# Minibinder design review: a Planctomycetales carboxypeptidase regulatory-like domain-containing protein

Target sequence: MLAVALLLALGCGENMPVGDRVPTVPVKGQLLVDGEPAAAVKVQCVRNSGPQDGLPGSGAFTDEEGRFAVSTFVSGDGVPTGAYRVTFFWGQYNLMNGRYVGPDKLEGKYSDPDESKITFTVEDQGKPVDLGTIELSTK

Starting binder: MSYEDYRDLMLLVSGNLSIAIKIVKNLPELDKESGYKMADIITDIAERMVKNEKEREKILKAIAEFKSQ

A model of the two together, with the target as the first chain:
């Protein structure tokens, strides 16, 4: 029979450090669609190693000038070490149901990580990554 | 709210100040209970995820204005 009340509660519960997050490297870029800035495009950086338990996805939404800074744990912190494929989905936020939804204005052309043409790799203590201006087409 | 929907909202709010403010300014379109719940969610996101203090305070001020009405 375990002594649950004292030691195990302290070692297992909310006493785990929240700050045990892995280091990140900043990642930014700017998105144009058909030559124009595209706002509120969902940018995802999909890790080649596949999903890992306990690590949030790495992503961003573009601003009114199409600029984005990738977040994993906090705003703009970038991505953990790894190799990434970048995807884009251009939906809209529906306040009434609290969801970012389609239809995708890019019609699925850029939302499959296995077909992504934009990749990058981040090394521990690496320099910030600037993906530059990314040009997408609805055609 | 599902985890994926919450994370999308979190990334929208923390990644784009103007979209965050727009969402807050549209909260009166919801019924009062839903608007207050959404305001509480966005407050939590701003406090936990938005590291730029000036941007965080702009979001929180917009929420305070919504709640004052």
């Amino acid at each position: 029979m375990l002594a649950v009340a004292l030691l195990l509660a302290l070692g297992c519960g909310e006493n785990m450090p929240v700050g045990d997050r892995v280091p990140t490297v900043p990642v930014k870029g700017q998105l144009l669609v058909d030559g124009e800035p595209a706002a509120a495009v969902k940018v995802q950086c999909v890790r080649n190693s596949g999903p890992q338990d306990g690590l949030p996805g790495s992503g961003a939404f573009t601003d009114e000038e199409g600029r984005f800074a990738v977040s994993t744990f906090v705003s703009g912190d970038g991505v953990p070490t790894g190799a990434y494929r970048v995807t884009f989905f251009w939906g809209q936020y529906n306040l009434m149901n609290g969801r970012y939804v389609g239809p995708d204005k890019l019609e699925g052309k850029y939302s499959d990580p296995d077909e992504s043409k934009i990749t990058f790799t981040v090394e521990d203590q690496g320099k910030p990554v600037d993906l530059g201006t990314i040009e997408l087409s609805t055609k | 709210m599902s985890y994926e929907d919450y994370r999308d909202l979190m990334l929208l709010v923390s990644g784009n100040l103007s979209i965050a403010i727009k969402i807050v300014k549209n909260l009166p379109e919801l019924d009062k209970e839903s608007g207050y719940k959404m305001a509480d969610i966005i407050t939590d996101i701003a406090e936990r995820m938005v590291k730029n203090e000036k941007e965080r305070e702009k979001i929180l001020k917009a929420i305070a204005e919504f709640k004052s009405q």

All structures and binding effects here are computed, and none has been tested by experiment.

## Helix 1 and the Phe61 surface

The first mutant changes the binder's leucine 11 to valine, in helix 1, where leucine rests on the target's Gly59 and Phe61. Here the edit lowers predicted binding. Valine touches Ala60 and Phe61 instead, probably lacking the reach for Gly59, and the binder's Asn16 leaves the target's Asp63.

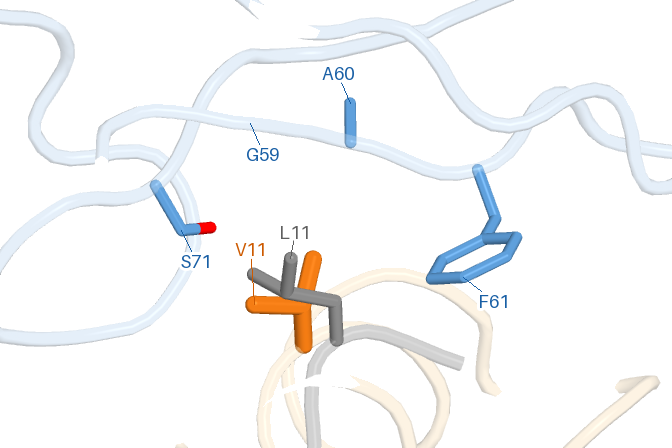
Leucine 11 to valine beside Gly59, Ala60 and Phe61, with the old side chain gray, the new one orange and target residues blue. Only one of the repeated predictions is pictured each time, with dashes for its possible hydrogen bonds; a bond that most other predictions lack is treated as absent in the text.

Next come arginine 7 to tyrosine, leucine 12 to methionine and methionine 49 to leucine. On the target, the arginine hydrogen-bonds to the Gly57 and Thr72 backbone, the leucine contacts Phe61 and Tyr93, and the helix 3 methionine lies against Phe73 and Val74, bonding backbone to backbone with Ser75. Modelled binding after these edits is weaker. Tyrosine trades Thr72 for Gly59, position 12 adds Tyr100, and position 49 keeps only Val74. The lost anchors may outweigh the gains.

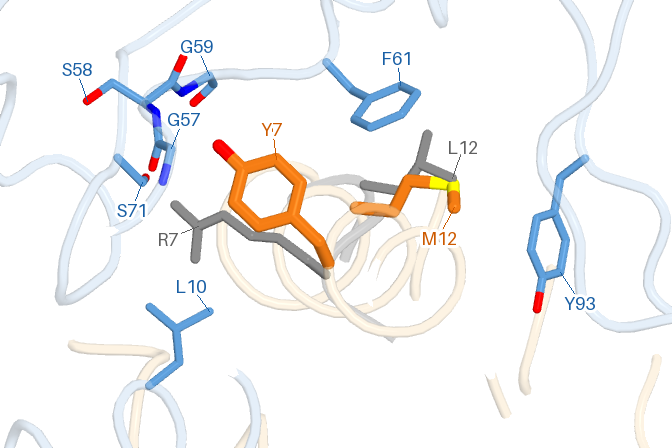
Arginine 7 to tyrosine and leucine 12 to methionine near Gly57, Gly59, Phe61 and Tyr93.

The same contacts are at stake with arginine 7 to asparagine, leucine 12 to phenylalanine and methionine 49 to leucine. This variant looks, in prediction, like a far worse binder than the parent sequence. No reliable placement emerges, so no single edit can be blamed.

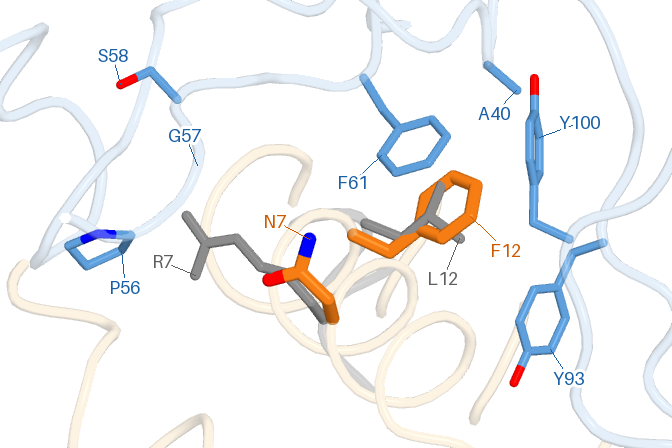
Arginine 7 to asparagine and leucine 12 to phenylalanine near Gly57, Phe61 and Tyr93.

Arginine 7 to leucine replaces the same hydrogen-bonding residue, alongside serine 18 to glutamine and leucine 27 to proline, helix 2 positions that graze the target's Glu64 and Leu95 respectively. When it comes to this trio, predicted binding gets much worse. The docking is uncertain, but leucine's side chain cannot donate hydrogen bonds, and proline may disrupt the helix.

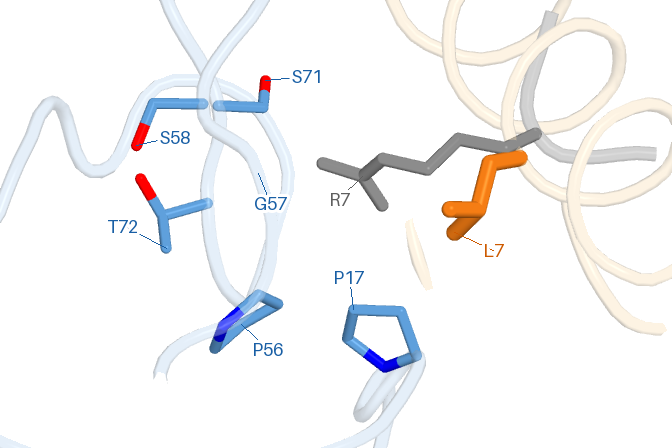
Arginine 7 to leucine near Gly57, Ser71 and Thr72.

## The edge from Tyr93 to Arg99

Aspartate 5 to leucine alters a helix 1 residue that forms a salt bridge with the target's Arg99. Following this edit, the target is expected to be bound worse than by the parent sequence. Leucine still touches Arg99, but the binder shifts and loses contacts with Tyr93 and Tyr100. The charge pair probably helps hold helix 1 in position.

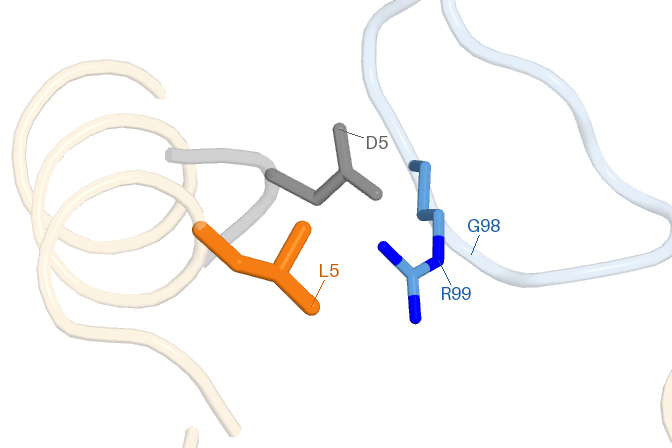
Aspartate 5 to leucine beside Gly98 and Arg99.

Leucine 9 to glycine removes a side chain that leans on the target's Tyr93. Should this edit be made, predicted recognition will deteriorate sharply. Glycine hardly reaches the ring, and the likely costs are lost hydrophobic packing and a less stable helix.

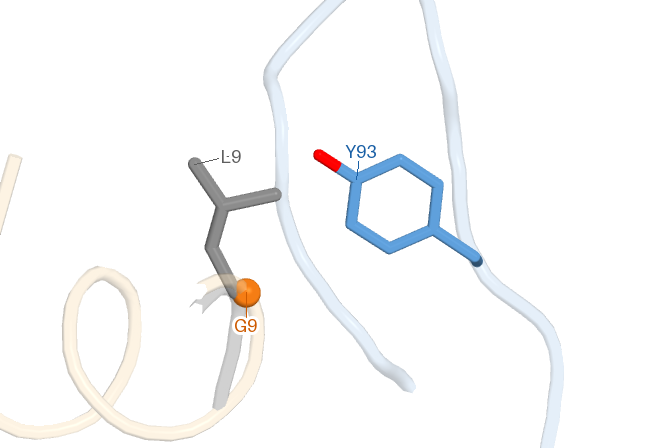
Leucine 9 to glycine beside Tyr93.

Asparagine 26 to isoleucine is paired with lysine 51 to asparagine. The helix 2 asparagine skims the target's Leu95, and the loop lysine skims Val74 and Ser75. Here the edits greatly lower computed binding. Isoleucine settles against Leu95 and Met96, but position 51 disengages, the pose moves, and the binder's Leu30 loses Leu95. The new hydrophobic contact may simply displace an existing one.

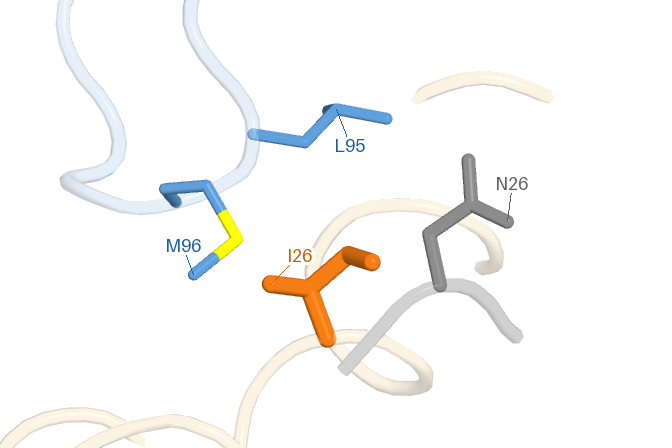
Asparagine 26 to isoleucine beside Leu95 and Met96.

## Around Phe61 and Lys42

The next mutant combines leucine 11 to alanine, leucine 30 to phenylalanine and arginine 48 to phenylalanine. Leucine 11 covers the target's Gly59 and Phe61, loop leucine 30 meets Leu95 and Met96, and the arginine brushes Val74. Predicted binding after these edits is weaker. Alanine retains only Phe61, neither phenylalanine finds a lasting partner, and the binder repositions. New backbone bonds to the target's Phe73 and Glu64 apparently fail to repay the lost packing.

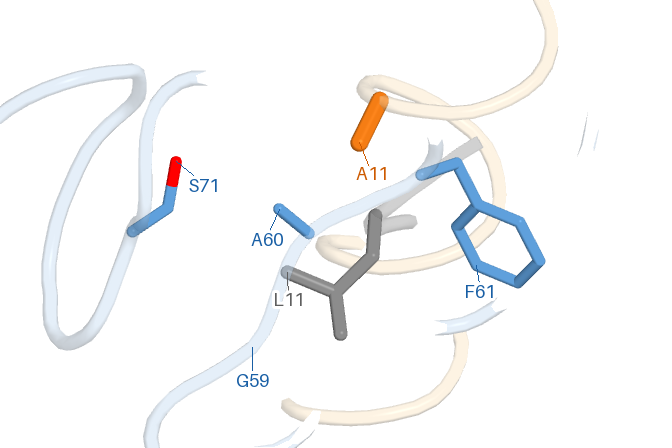
Leucine 11 to alanine beside Gly59, Ala60 and Phe61.

Leucine 9 to threonine and leucine 11 to glutamine alter the contacts with the target's Tyr93, Gly59 and Phe61, while glutamate 29 to threonine changes a residue just touching Met96. The variant is modelled as a far worse binder than the parent sequence. Both helix 1 positions keep their partners, and threonine 9 even hydrogen-bonds to Tyr93, but the binder's Arg7 loses the target's Thr72. These aromatic surfaces may prefer nonpolar cover.

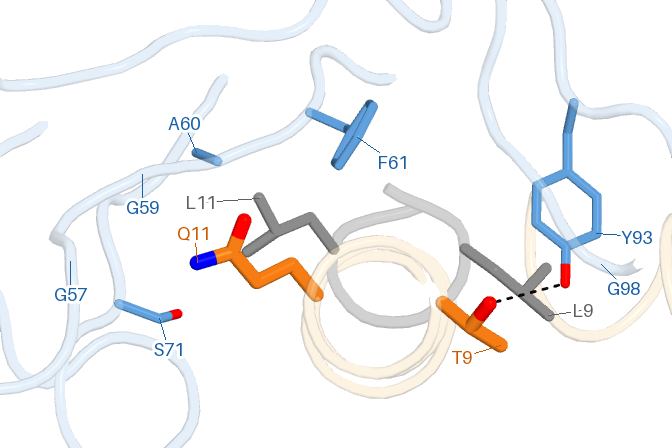
Leucine 9 to threonine and leucine 11 to glutamine near Gly59, Phe61 and Tyr93.

Leucine 12 to tyrosine, against the target's Phe61 and Tyr93, comes with asparagine 26 to serine, at the fringe of Leu95. For this pair, predicted binding gets worse. Tyrosine keeps both partners and adds Ala40, while serine stays marginal, so the contacts do not explain the decline.

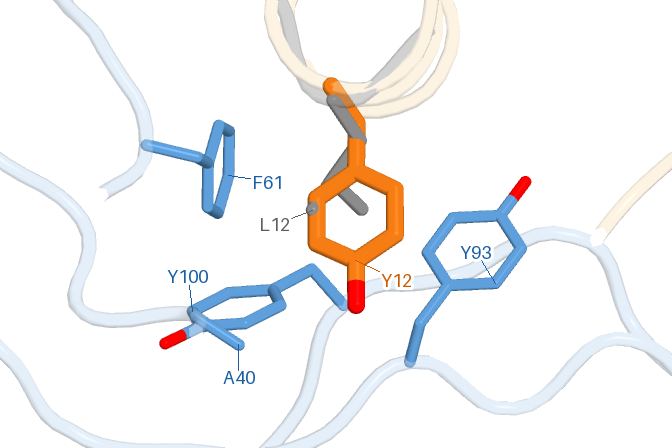
Leucine 12 to tyrosine among Ala40, Phe61, Tyr93 and Tyr100.

Aspartate 8 to glutamate accompanies leucine 30 to threonine. The aspartate forms a salt bridge with the target's Lys42 and touches Phe61 and Tyr100, and the leucine meets Leu95 and Met96. Following these edits, the target is expected to be bound far worse than by the parent sequence. Glutamate only grazes Lys42 and Phe61, threonine lets go, and the pose shifts. Matching the charge may not be enough at position 8, although either edit could be responsible.

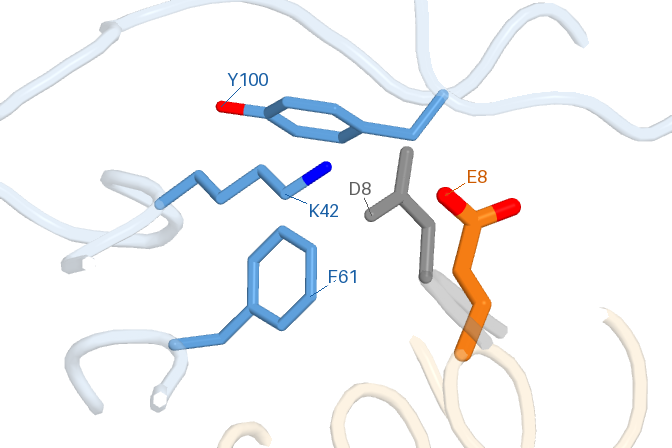
Aspartate 8 to glutamate beside Lys42, Phe61 and Tyr100.

## Helix 2 and the neighbouring contacts

Glutamate 29 to arginine reverses a charge in light contact with the target's Met96. Should this edit be made, predicted recognition will continue essentially unaltered. Arginine is equally peripheral, suggesting that charge matters little here, and the parent sequence is retained.

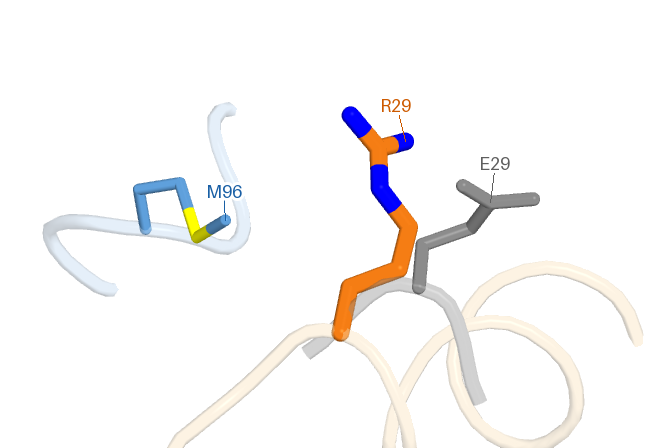
Glutamate 29 to arginine beside Met96.

Aspartate 8 to isoleucine, isoleucine 19 to tryptophan and methionine 49 to tyrosine involve the target's Lys42, Ala40 and Phe73–Ser75 segment respectively. Here the edits lower modelled binding severely. No dependable pose is found, and both the missing salt bridge and the added bulk are plausible causes.

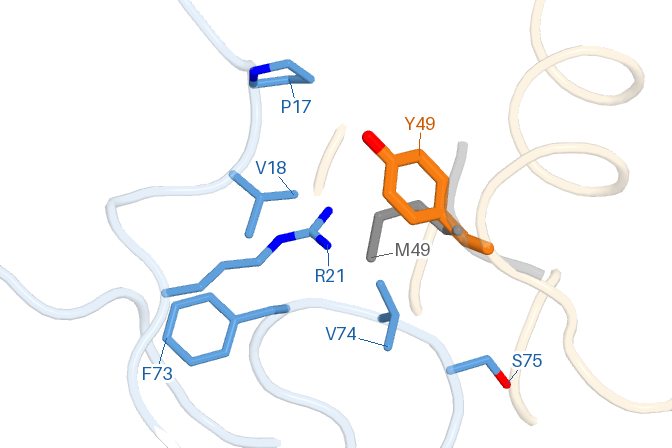
Methionine 49 to tyrosine near Phe73, Val74 and Ser75.

Serine 18 to lysine changes a helix 2 residue that scarcely reaches the target's Glu64. Predicted binding after this edit is stronger, and the mutant becomes the parent sequence. Lysine lies against Glu64, probably helped by its length and opposite charge, although no salt bridge is seen.

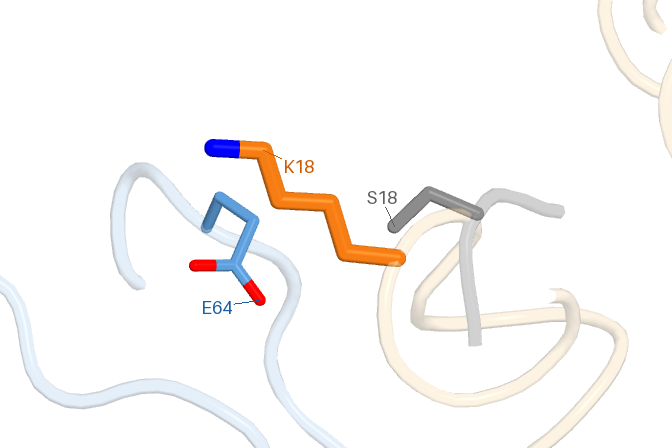
Serine 18 to lysine beside Glu64.

Methionine 1 to alanine, arginine 7 to histidine and leucine 9 to tyrosine follow. In the new parent sequence, these positions respectively brush the target's Gly98, bond to the Gly57 backbone and rest on Tyr93. The variant looks, by prediction, like a far worse binder than that parent. Its placement is unresolved; histidine may be too short, or tyrosine too bulky.

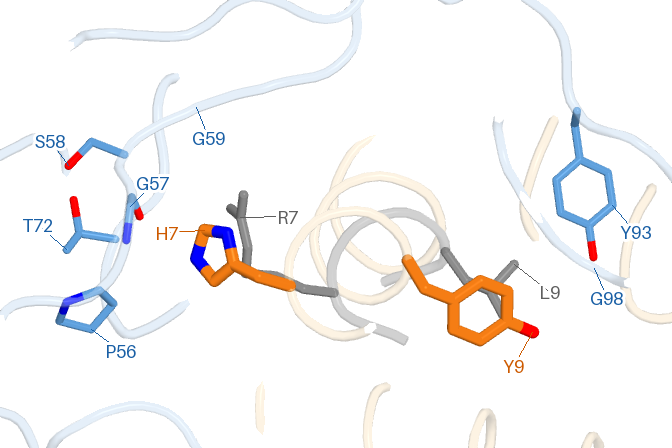
Arginine 7 to histidine and leucine 9 to tyrosine near Gly57, Thr72 and Tyr93.

Leucine 12 to lysine is combined with glutamate 29 to aspartate. The leucine now contacts the target's Ala40, Phe61 and Tyr93, and the glutamate contacts Met96. With this pair, computed binding gets much worse, and no trustworthy pose remains. Placing a charge in a hydrophobic patch is the likelier cause.

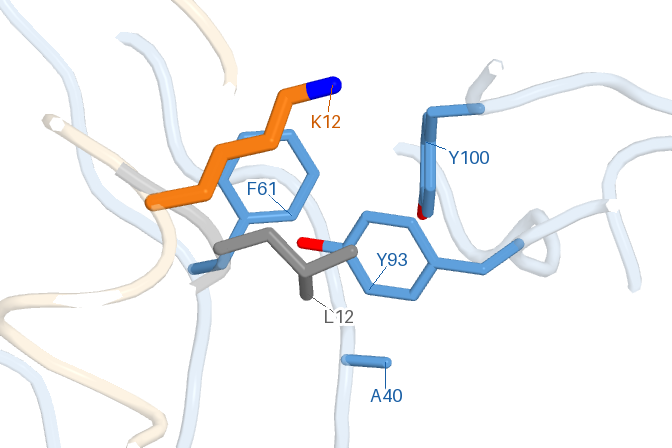
Leucine 12 to lysine among Ala40, Phe61, Tyr93 and Tyr100.

Asparagine 26 to aspartate, at the edge of the target's Leu95, comes with arginine 48 to lysine, a helix 3 position now without a stable partner. Following these edits, the target is expected to be bound better than by the parent sequence, and both are carried forward. The contacts are unchanged and offer no explanation.

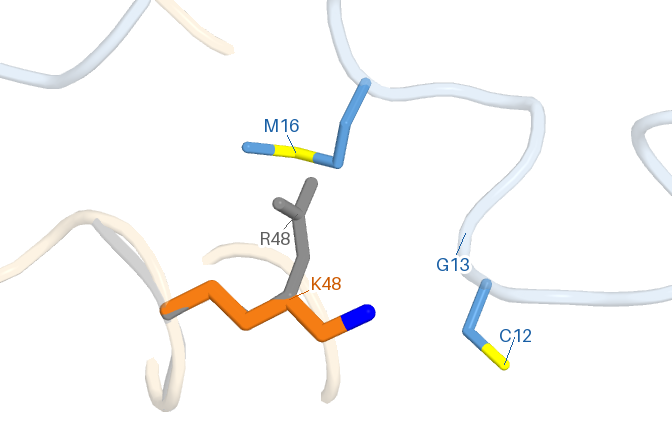
Arginine 48 to lysine near the target's Cys12, Gly13 and Met16, with the old binder laid onto the new pose.

Serine 14 to proline, leucine 17 to glycine and isoleucine 19 to leucine surround the turn between helices 1 and 2. Only the isoleucine keeps any contact, a faint one with the target's Ala40. Should these edits be made, predicted recognition will improve, so all three are kept. Proline grazes the target's Ser75, glycine has no partner, and leucine still skims Ala40. The binder's Asp8 and Leu11 gain packing on the target's Lys42 and Gly59 respectively, while its Leu12 loses Tyr93. A reshaped turn may seat helix 1 better, but no edit is tested alone.

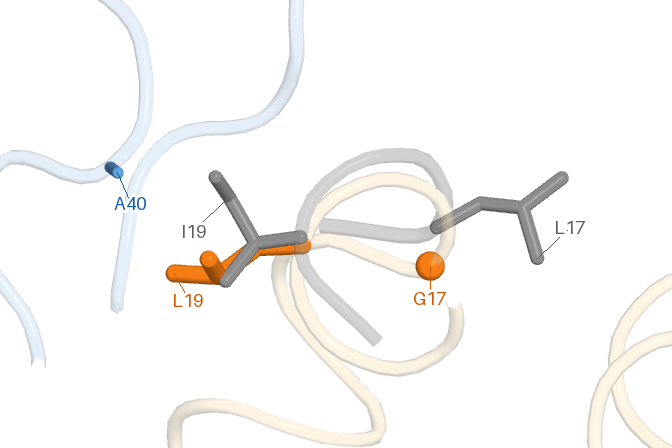
Leucine 17 to glycine and isoleucine 19 to leucine, with the target's Ala40.

## The whole interface

The best design carries Pro14, Gly17, Lys18, Leu19, Asp26 and Lys48. It is predicted to bind far better than the start, with a confidently modelled interface.

Final binder: MSYEDYRDLMLLVPGNGKLAIKIVKDLPELDKESGYKMADIITDIAEKMVKNEKEREKILKAIAEFKSQ

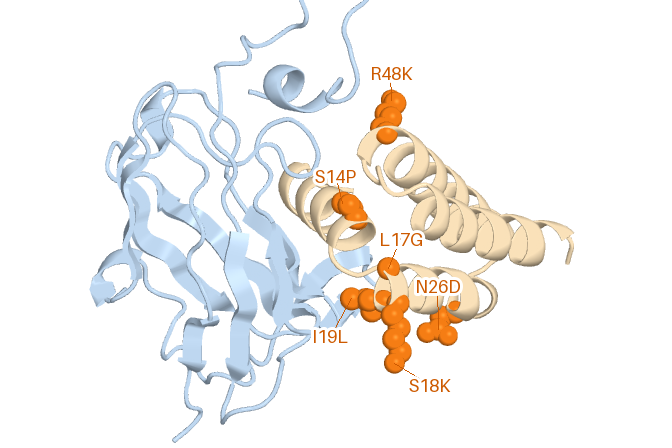
The final complex, with the target pale blue, the binder pale orange and side chains that differ from the start as orange spheres.

The predictions favor a leucine-rich helix 1, with the binder's Leu9 on the target's Tyr93 and its Leu11 and Leu12 on Phe61. Polar anchors surround this core: the binder's Asp5 and Asp8 pair with the target's Arg99 and Lys42, and its Arg7 bonds to the Gly57 and Thr72 backbone. Single edits support positions 5, 9 and 11, while the evidence for 7, 8 and 12 comes from combinations.

Further out, the models favor lysine at binder position 18, facing the target's Glu64. They also retain the binder's Asn16 bonding to Thr62 and Glu64, its Ile23 on Tyr93, its Leu27 and Leu30 on Leu95, and its Met49 and Lys51 at Ser75. The predictions argue against shortening the core leucines, making them polar or aromatic, or replacing the charged anchors, even when new contacts appear in exchange.